Designing a small helical binder for a RimI-like acetylase

A surface that mixes carboxylates with rings poses a chemical problem. Acidic side chains give up water reluctantly and need polar partners in return, while prolines and aromatic rings favor close nonpolar cover. The site considered here, on a Bacteroidota enzyme resembling the ribosomal protein S18 acetylase RimI, has both kinds of chemistry side by side. Every structure and outcome below is computed by a model, and none is measured.

The target sequence is: MDIRKATPADLPQIKILYSLLFEQLANYEPDYLQPALQDEAFLQQVVAAADNFVAFIYTIDGEAKGFAIAKLEESPPYNCFVPLKCMYLMDIVVDQNMRGKGIGKALIDRIKQWAKEQEADYLELSVLAKNTLAEALYLREGFETFSKSMRMKIK

The starting binder, 87 residues long, is: MTEEEKKLIEKTLEYARALFSGDFEKAREKEKEVKEYARKKVGDGIMARVLILVASYKRRLGGLPVDEENLEKILDAIEEKLKKILS

Structure prediction before any mutation:
Amino acid sequence: MDIRKATPADLPQIKILYSLLFEQLANYEPDYLQPALQDEAFLQQVVAAADNFVAFIYTIDGEAKGFAIAKLEESPPYNCFVPLKCMYLMDIVVDQNMRGKGIGKALIDRIKQWAKEQEADYLELSVLAKNTLAEALYLREGFETFSKSMRMKIK
Amino acid sequence: MTEEEKKLIEKTLEYARALFSGDFEKAREKEKEVKEYARKKVGDGIMARVLILVASYKRRLGGLPVDEENLEKILDAIEEKLKKILS
């Protein structure tokens, strides 16, 4: 098994895992989210490490079993923001057939290591409220709730 | 920096200004102009990067109201990063 930075050769397998992620999200929140394909131009910029992106891929025998994408960001120059560097964990995907085997933890550990190397001040993510398994993993990994995004249906 | 690149920066800043000042109808029009210009002159990769930059600022601001002073600081920061994208 191997965790390494993704390359352009990995894009076909990353696209498959991304479409499964979007299906999973749509299953959690079908009123608001729908299945989709991730944009190719975006993924090419991510694997090229443009704009402080990083992508890590978890492979077993050359097959992608998960990936994580993160971006190093700075606080906007807004008067109430402490000037900090955030490693934003944009997406993390684990092949559903490989759940319970520590792949998610391994990807998070690699992102934590990367965040330290990049001198980030904190690591941040968002998770759907109904995705309680992912939330439990994040809490075990040291994340805590920072904010809540709430909705009220009008129609 | 080329004239095409300078113009893309100007259009992207117009989009960001409309968006963060809450003029959402103008923001939609300016976003369309950014997309059309970027596709024609610089390509889909650069288009993706400039739009992601603006979206990143939208997310990080988290819906906070943006007065004129903070708006100008935010636009200056965006302009600096746009120049890095195009350099």

The binder's third helix lies across the site, from the target's F42 and D51 to its E73 and P76. The following loop and fourth helix meet the target loop that runs from P76 to F81. Changes are always made in the binder, and each mutant is compared with the baseline, the best design so far.

The first mutant is Y57->D/K73->I. Y57, in the third helix, rests on the target's P76, and K73, in the fourth, on its P77. The modelled interaction gets much weaker, and no reliable pose emerges. Aspartate is probably poor cover for a proline ring, but either change could be responsible.

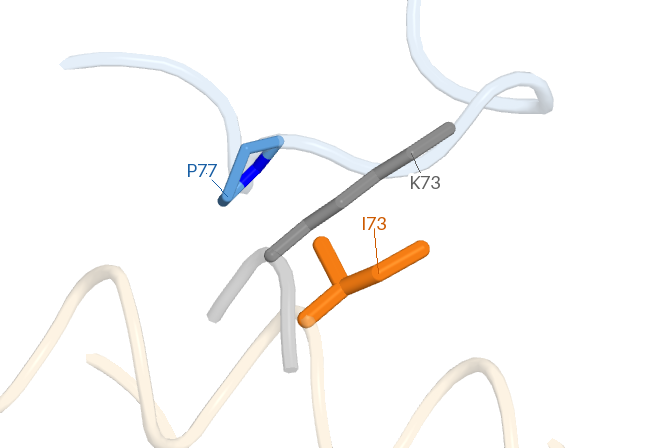
K73->I beside the target's P77, with the old side chain gray, the new one orange and target residues blue. The close-ups each come from a single predicted structure, whose polar contacts are dashed; the discussion ignores those that don't recur across predictions.

P65->V alters a loop residue whose backbone hydrogen-bonds to the target's Y78. Predicted binding is about the same, and the baseline stays. Valine keeps that bond, as suits a main-chain contact, although the binder's R49 no longer packs against the target's D51.

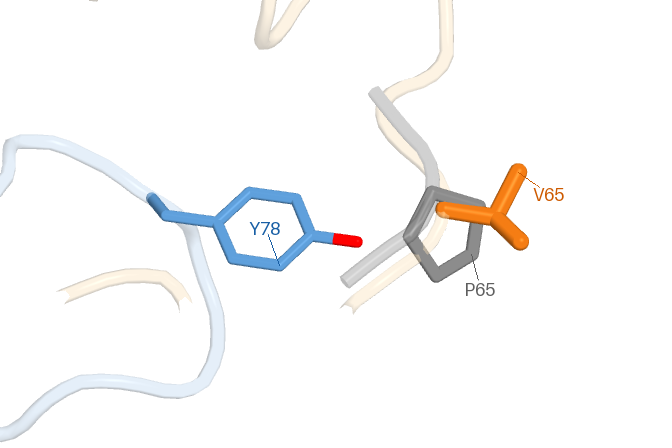
P65->V and the target's Y78.

S56->P replaces a third-helix serine that hydrogen-bonds to the target's E73. This mutant is far less likely to bind, by the model, which cannot place it with confidence. Proline lacks both the hydroxyl and the backbone NH, so it may cost the bond and distort the helix at once.

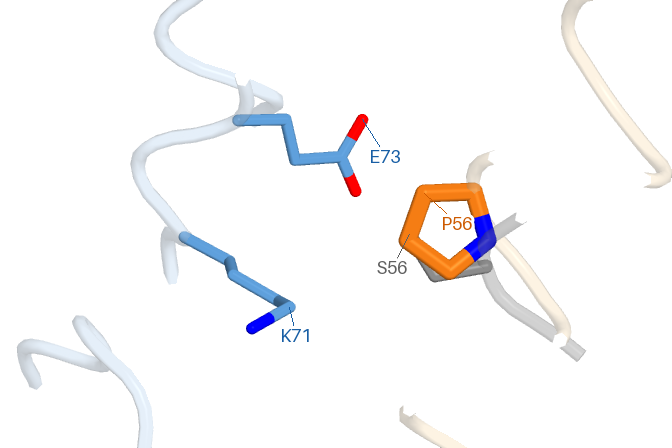
S56->P with the target's K71 and E73.

In R59->V/L64->P, the third-helix arginine forms a salt bridge with the target's E73 and lies against Y88, while the loop leucine touches the target's Y78 and F81. The pair is expected to hurt badly. No dependable pose remains to inspect, and the loss of charge cannot be separated from the altered loop.

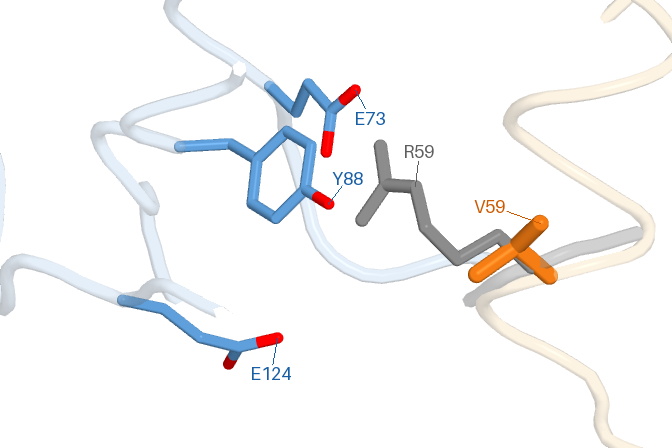
R59->V, laid onto the baseline's pose, with the target's E73, Y88 and E124.

M47->R changes a third-helix methionine that has no steady contact with the target. The modelled interaction gets much stronger, and this mutant becomes the baseline. R47 forms a salt bridge with the target's D39, and the binder's A48 and R60 gain packing on the target's A41 and C86, respectively. A long cationic side chain apparently reaches an acid that methionine leaves unused, perhaps steadying this end of the helix.

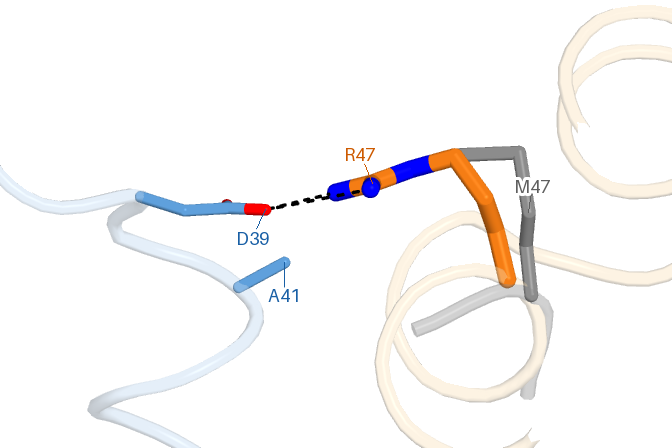
M47->R with the target's D39 and A41.

R49->W/Y57->W puts tryptophan at two third-helix positions. R49 lies along the target's Q45, A50 and D51 and pairs with the D51 carboxylate, while Y57 covers the target's P76. The result is expected to be a far weaker binder, with no trustworthy pose. Tryptophan cannot replace a salt bridge, and its bulk may fit poorly at either position.

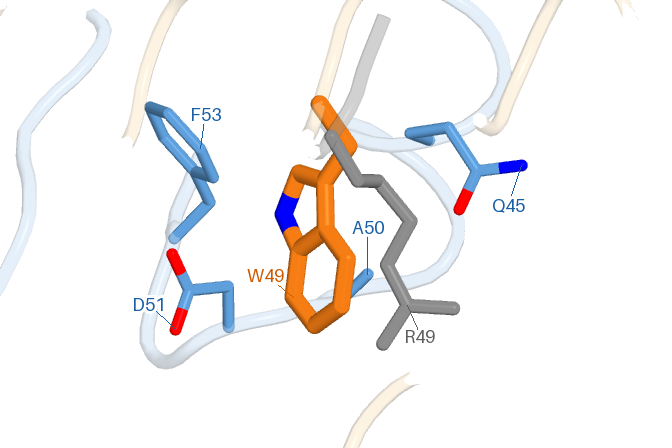
R49->W with the target's Q45, A50, D51 and F53.

Next comes R28->E/R60->Q. R28, in the second helix, makes no lasting target contact. R60, in the third, packs against the target's E73, P76 and C86, forms salt bridges with E73 and E124, and hydrogen-bonds to Y122. The mutant is predicted to bind better, and both changes are carried forward. E28 stays clear of the target, Q60 keeps only the packing on E73 and P76, and the binder's R59 now pairs with E124 as well as E73. Perhaps one arginine serves these acids better than two crowded neighbors do, but neither change is tested alone.

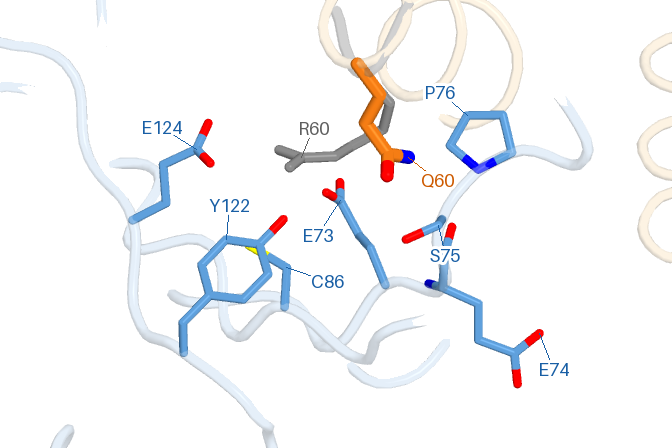
R60->Q among the target's E73, P76, C86, Y122 and E124.

R47->M/Y57->R restores methionine in place of the arginine paired with the target's D39, and replaces the tyrosine on its P76. By the model, binding becomes much less likely. R57 still packs on P76, but the D39 bridge is gone, along with packing on the target's A41 and the bridge from the binder's K81 to the target's E74. Smaller gains elsewhere do not compensate. Undoing R47 plausibly explains part of the loss, and R57 may add to it.

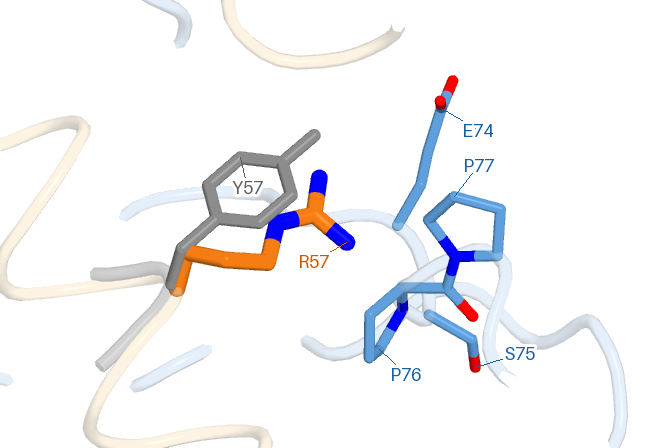
Y57->R beside the target's E74, S75, P76 and P77.

Y57->L/I85->R exchanges the ring on the target's P76 and a fourth-helix isoleucine that only grazes the target's D51. Predicted binding is far worse, and the model settles on no convincing pose. Leucine may be an inadequate substitute for a flat ring, though the new arginine could also be at fault.

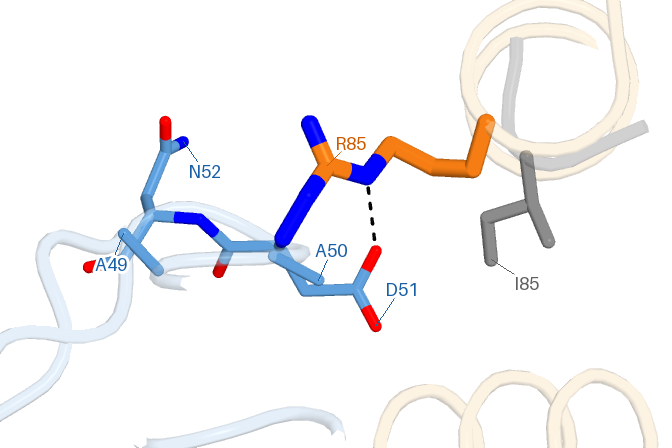
I85->R near the target's A49, A50, D51 and N52.

R59->K keeps the charge of the residue that bridges the target's E73 and E124 and leans on Y88. The modelled interaction weakens sharply, leaving no reliable pose. Because this change stands alone, it suggests that positive charge is not enough. Arginine's flat guanidinium group can share hydrogen bonds between carboxylates and lie against a ring, which lysine's shorter side chain and compact tip do less well.

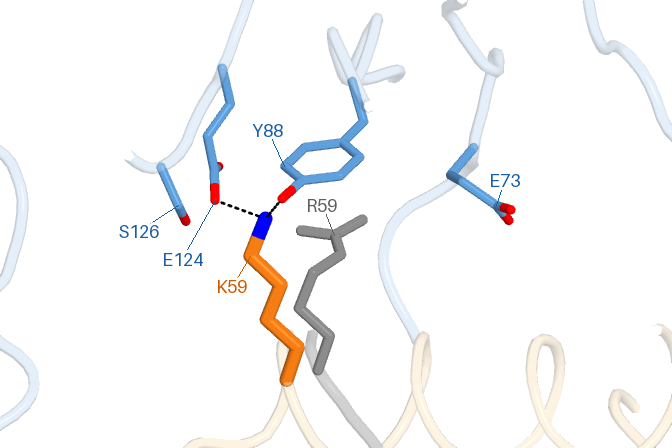
R59->K with the target's E73, Y88, E124 and S126.

R59->P/L64->N replaces that same arginine, together with the leucine against the target's Y78 and F81. This mutant is expected to be a much weaker binder, and its placement is uncertain. Losing the arginine could be sufficient, particularly to a helix-breaking proline, so little can be concluded about position 64.

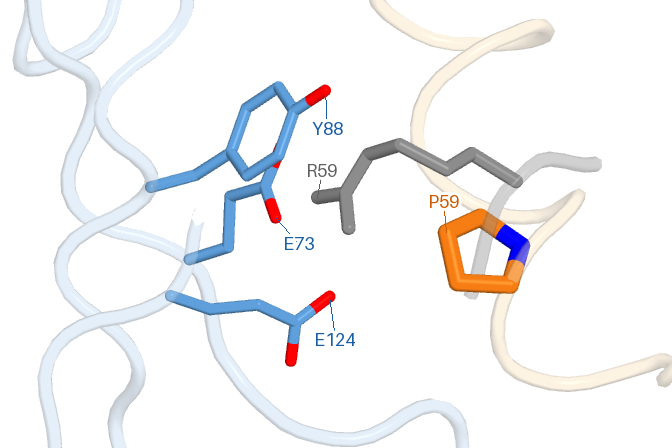
R59->P, laid onto the baseline's pose, with the target's E73, Y88 and E124.

Y57->K changes only the tyrosine lying on the target's P76. The substitution is expected to hurt greatly. K57 merely brushes the target's E74 and P76. The binder's Q60 gains a hydrogen bond to the E74 backbone, but its N70, I74 and K81 lose their respective contacts with the target's N79, P77 and E74. Aromatic faces stack well on proline, and this one seems also to help seat the fourth helix.

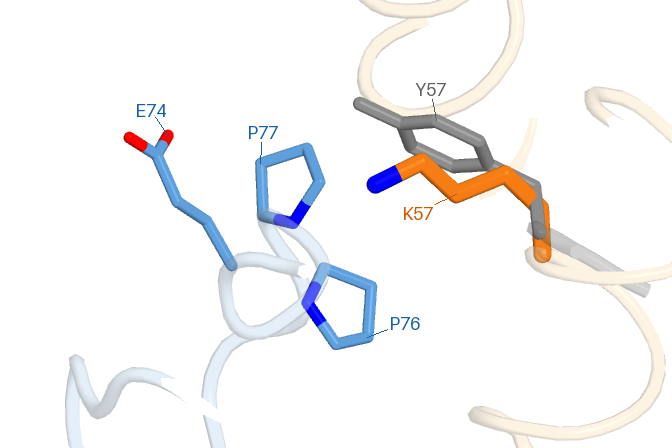
Y57->K with the target's E74, P76 and P77.

R49->M/R59->E replaces the arginine paired with the target's D51 and the one paired with its E73 and E124. The model rates binding as far less likely and offers no credible pose. Methionine cannot form a salt bridge, and glutamate would face like charges, so both changes may contribute.

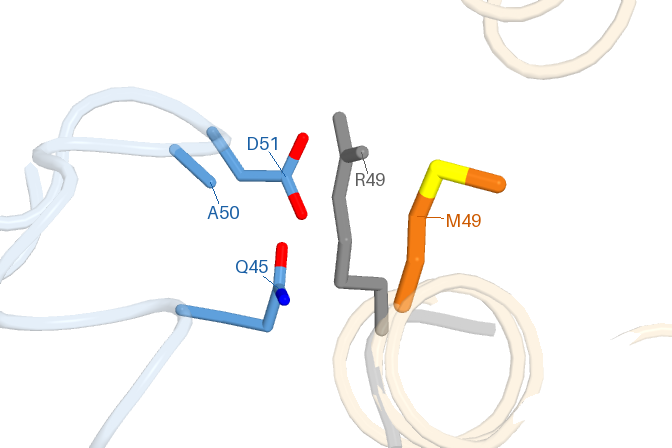
R49->M, laid onto the baseline's pose, with the target's Q45, A50 and D51.

R49->N shortens the side chain that runs past the target's Q45 and A50 to pair with D51. It is predicted to bind much worse. N49 packs on and hydrogen-bonds to Q45 but no longer reaches A50 or D51. The binder's L61 gains contact with the target's F81, while its A48 and Q60 lose packing on the target's A41 and E73. A nearby neutral hydrogen bond appears to be a poor exchange for arginine's length and charge.

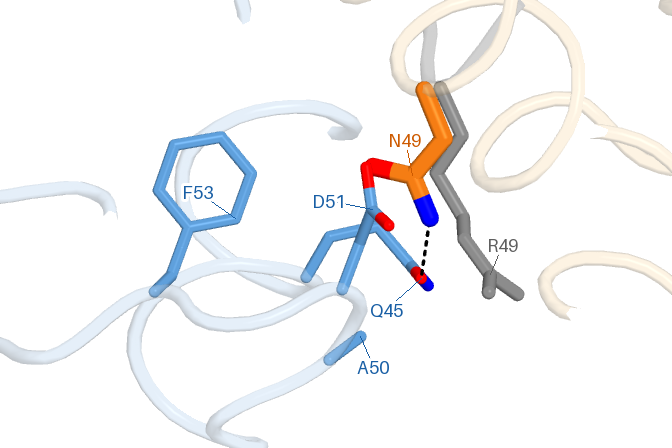
R49->N with the target's Q45, A50, D51 and F53.

K40->E/I52->T combines a second-helix lysine that has no steady target contact with a third-helix isoleucine that sits against the target's F42 and F53. The modelled interaction gets stronger, and the pair joins the baseline. E40 makes no steady contact either, T52 keeps only F53, and the binder's D44 leaves the target's A41. These contacts do not explain the gain, which could come from either change.

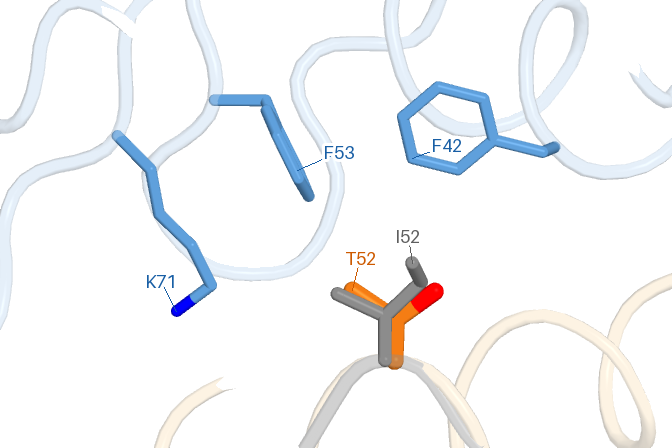
I52->T with the target's F42, F53 and K71.

L51->M/G63->N alters a third-helix residue and a loop residue, neither in regular contact with the target. Predicted binding is essentially unchanged, so the baseline is retained. The new side chains also stay off the target, and small gains and losses nearby seem to cancel.

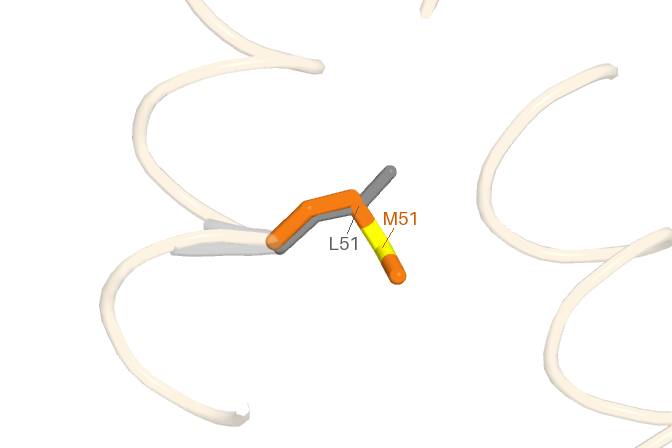
L51->M, with no target residue close enough to be drawn.

E3->S/V66->I changes a first-helix glutamate with no steady target contact and a loop valine that skims the target's Y78. The mutant is about as likely to bind, by the model, and is not carried forward. S3 stays away from the target and I66 still only skims Y78, so an added carbon at this edge seems to matter little.

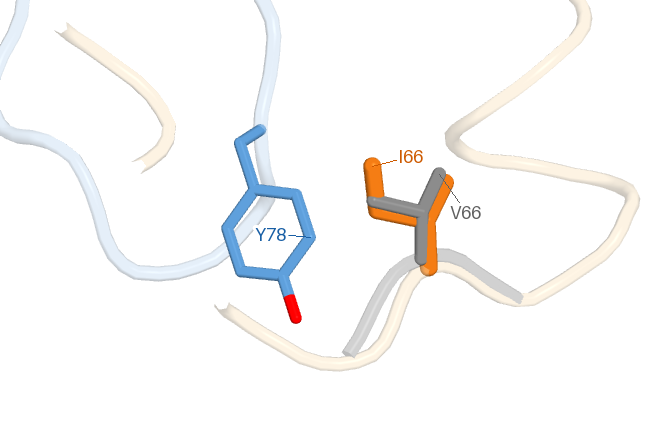
V66->I and the target's Y78.

The best design overall carries R28->E/K40->E/M47->R/I52->T/R60->Q. It is predicted to bind far better than the starting binder, and its modelled interface is confident.

Its sequence is: MTEEEKKLIEKTLEYARALFSGDFEKAEEKEKEVKEYAREKVGDGIRARVLTLVASYKRQLGGLPVDEENLEKILDAIEEKLKKILS

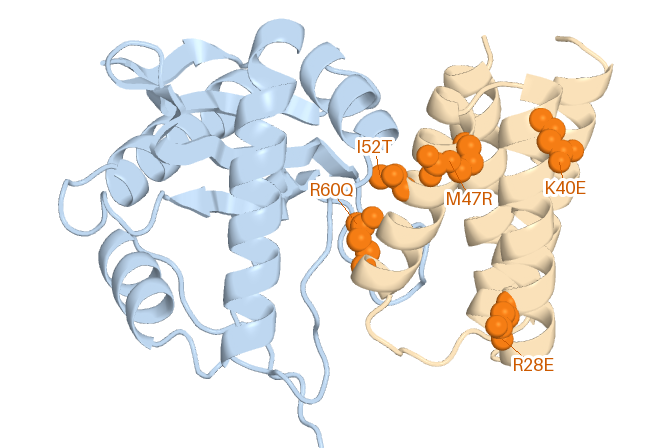
The final complex, with the target pale blue, the binder pale orange and the side chains that differ from the start as orange spheres.

For this target, the predictions favor a helix that presents arginines to separate acidic spots: binder position 47 to D39, position 49 to D51, and position 59 to E73 and E124. Each is supported by a single-change mutant. They also favor tyrosine at 57 against the target's P76, and serine over proline at 56, where it bonds to the target's E73. Glutamine at 60 and threonine at 52 fit the best design, though each arrives with a second change.

The binder's L61 and L64 give nonpolar cover to the target's proline-rich, aromatic loop. Binder residues N70, K73, I74 and A77 extend that contact, and K81 pairs with the target's E74, but none of these positions is tested alone. Positions 65 and 66 appear to tolerate modest nonpolar swaps. The predictions argue against proline in the contact helix, lysine at 57 or 59, and a short neutral side chain at 49. What they favor is charge delivered with the right reach and shape, next to an aromatic ring that covers the target's proline.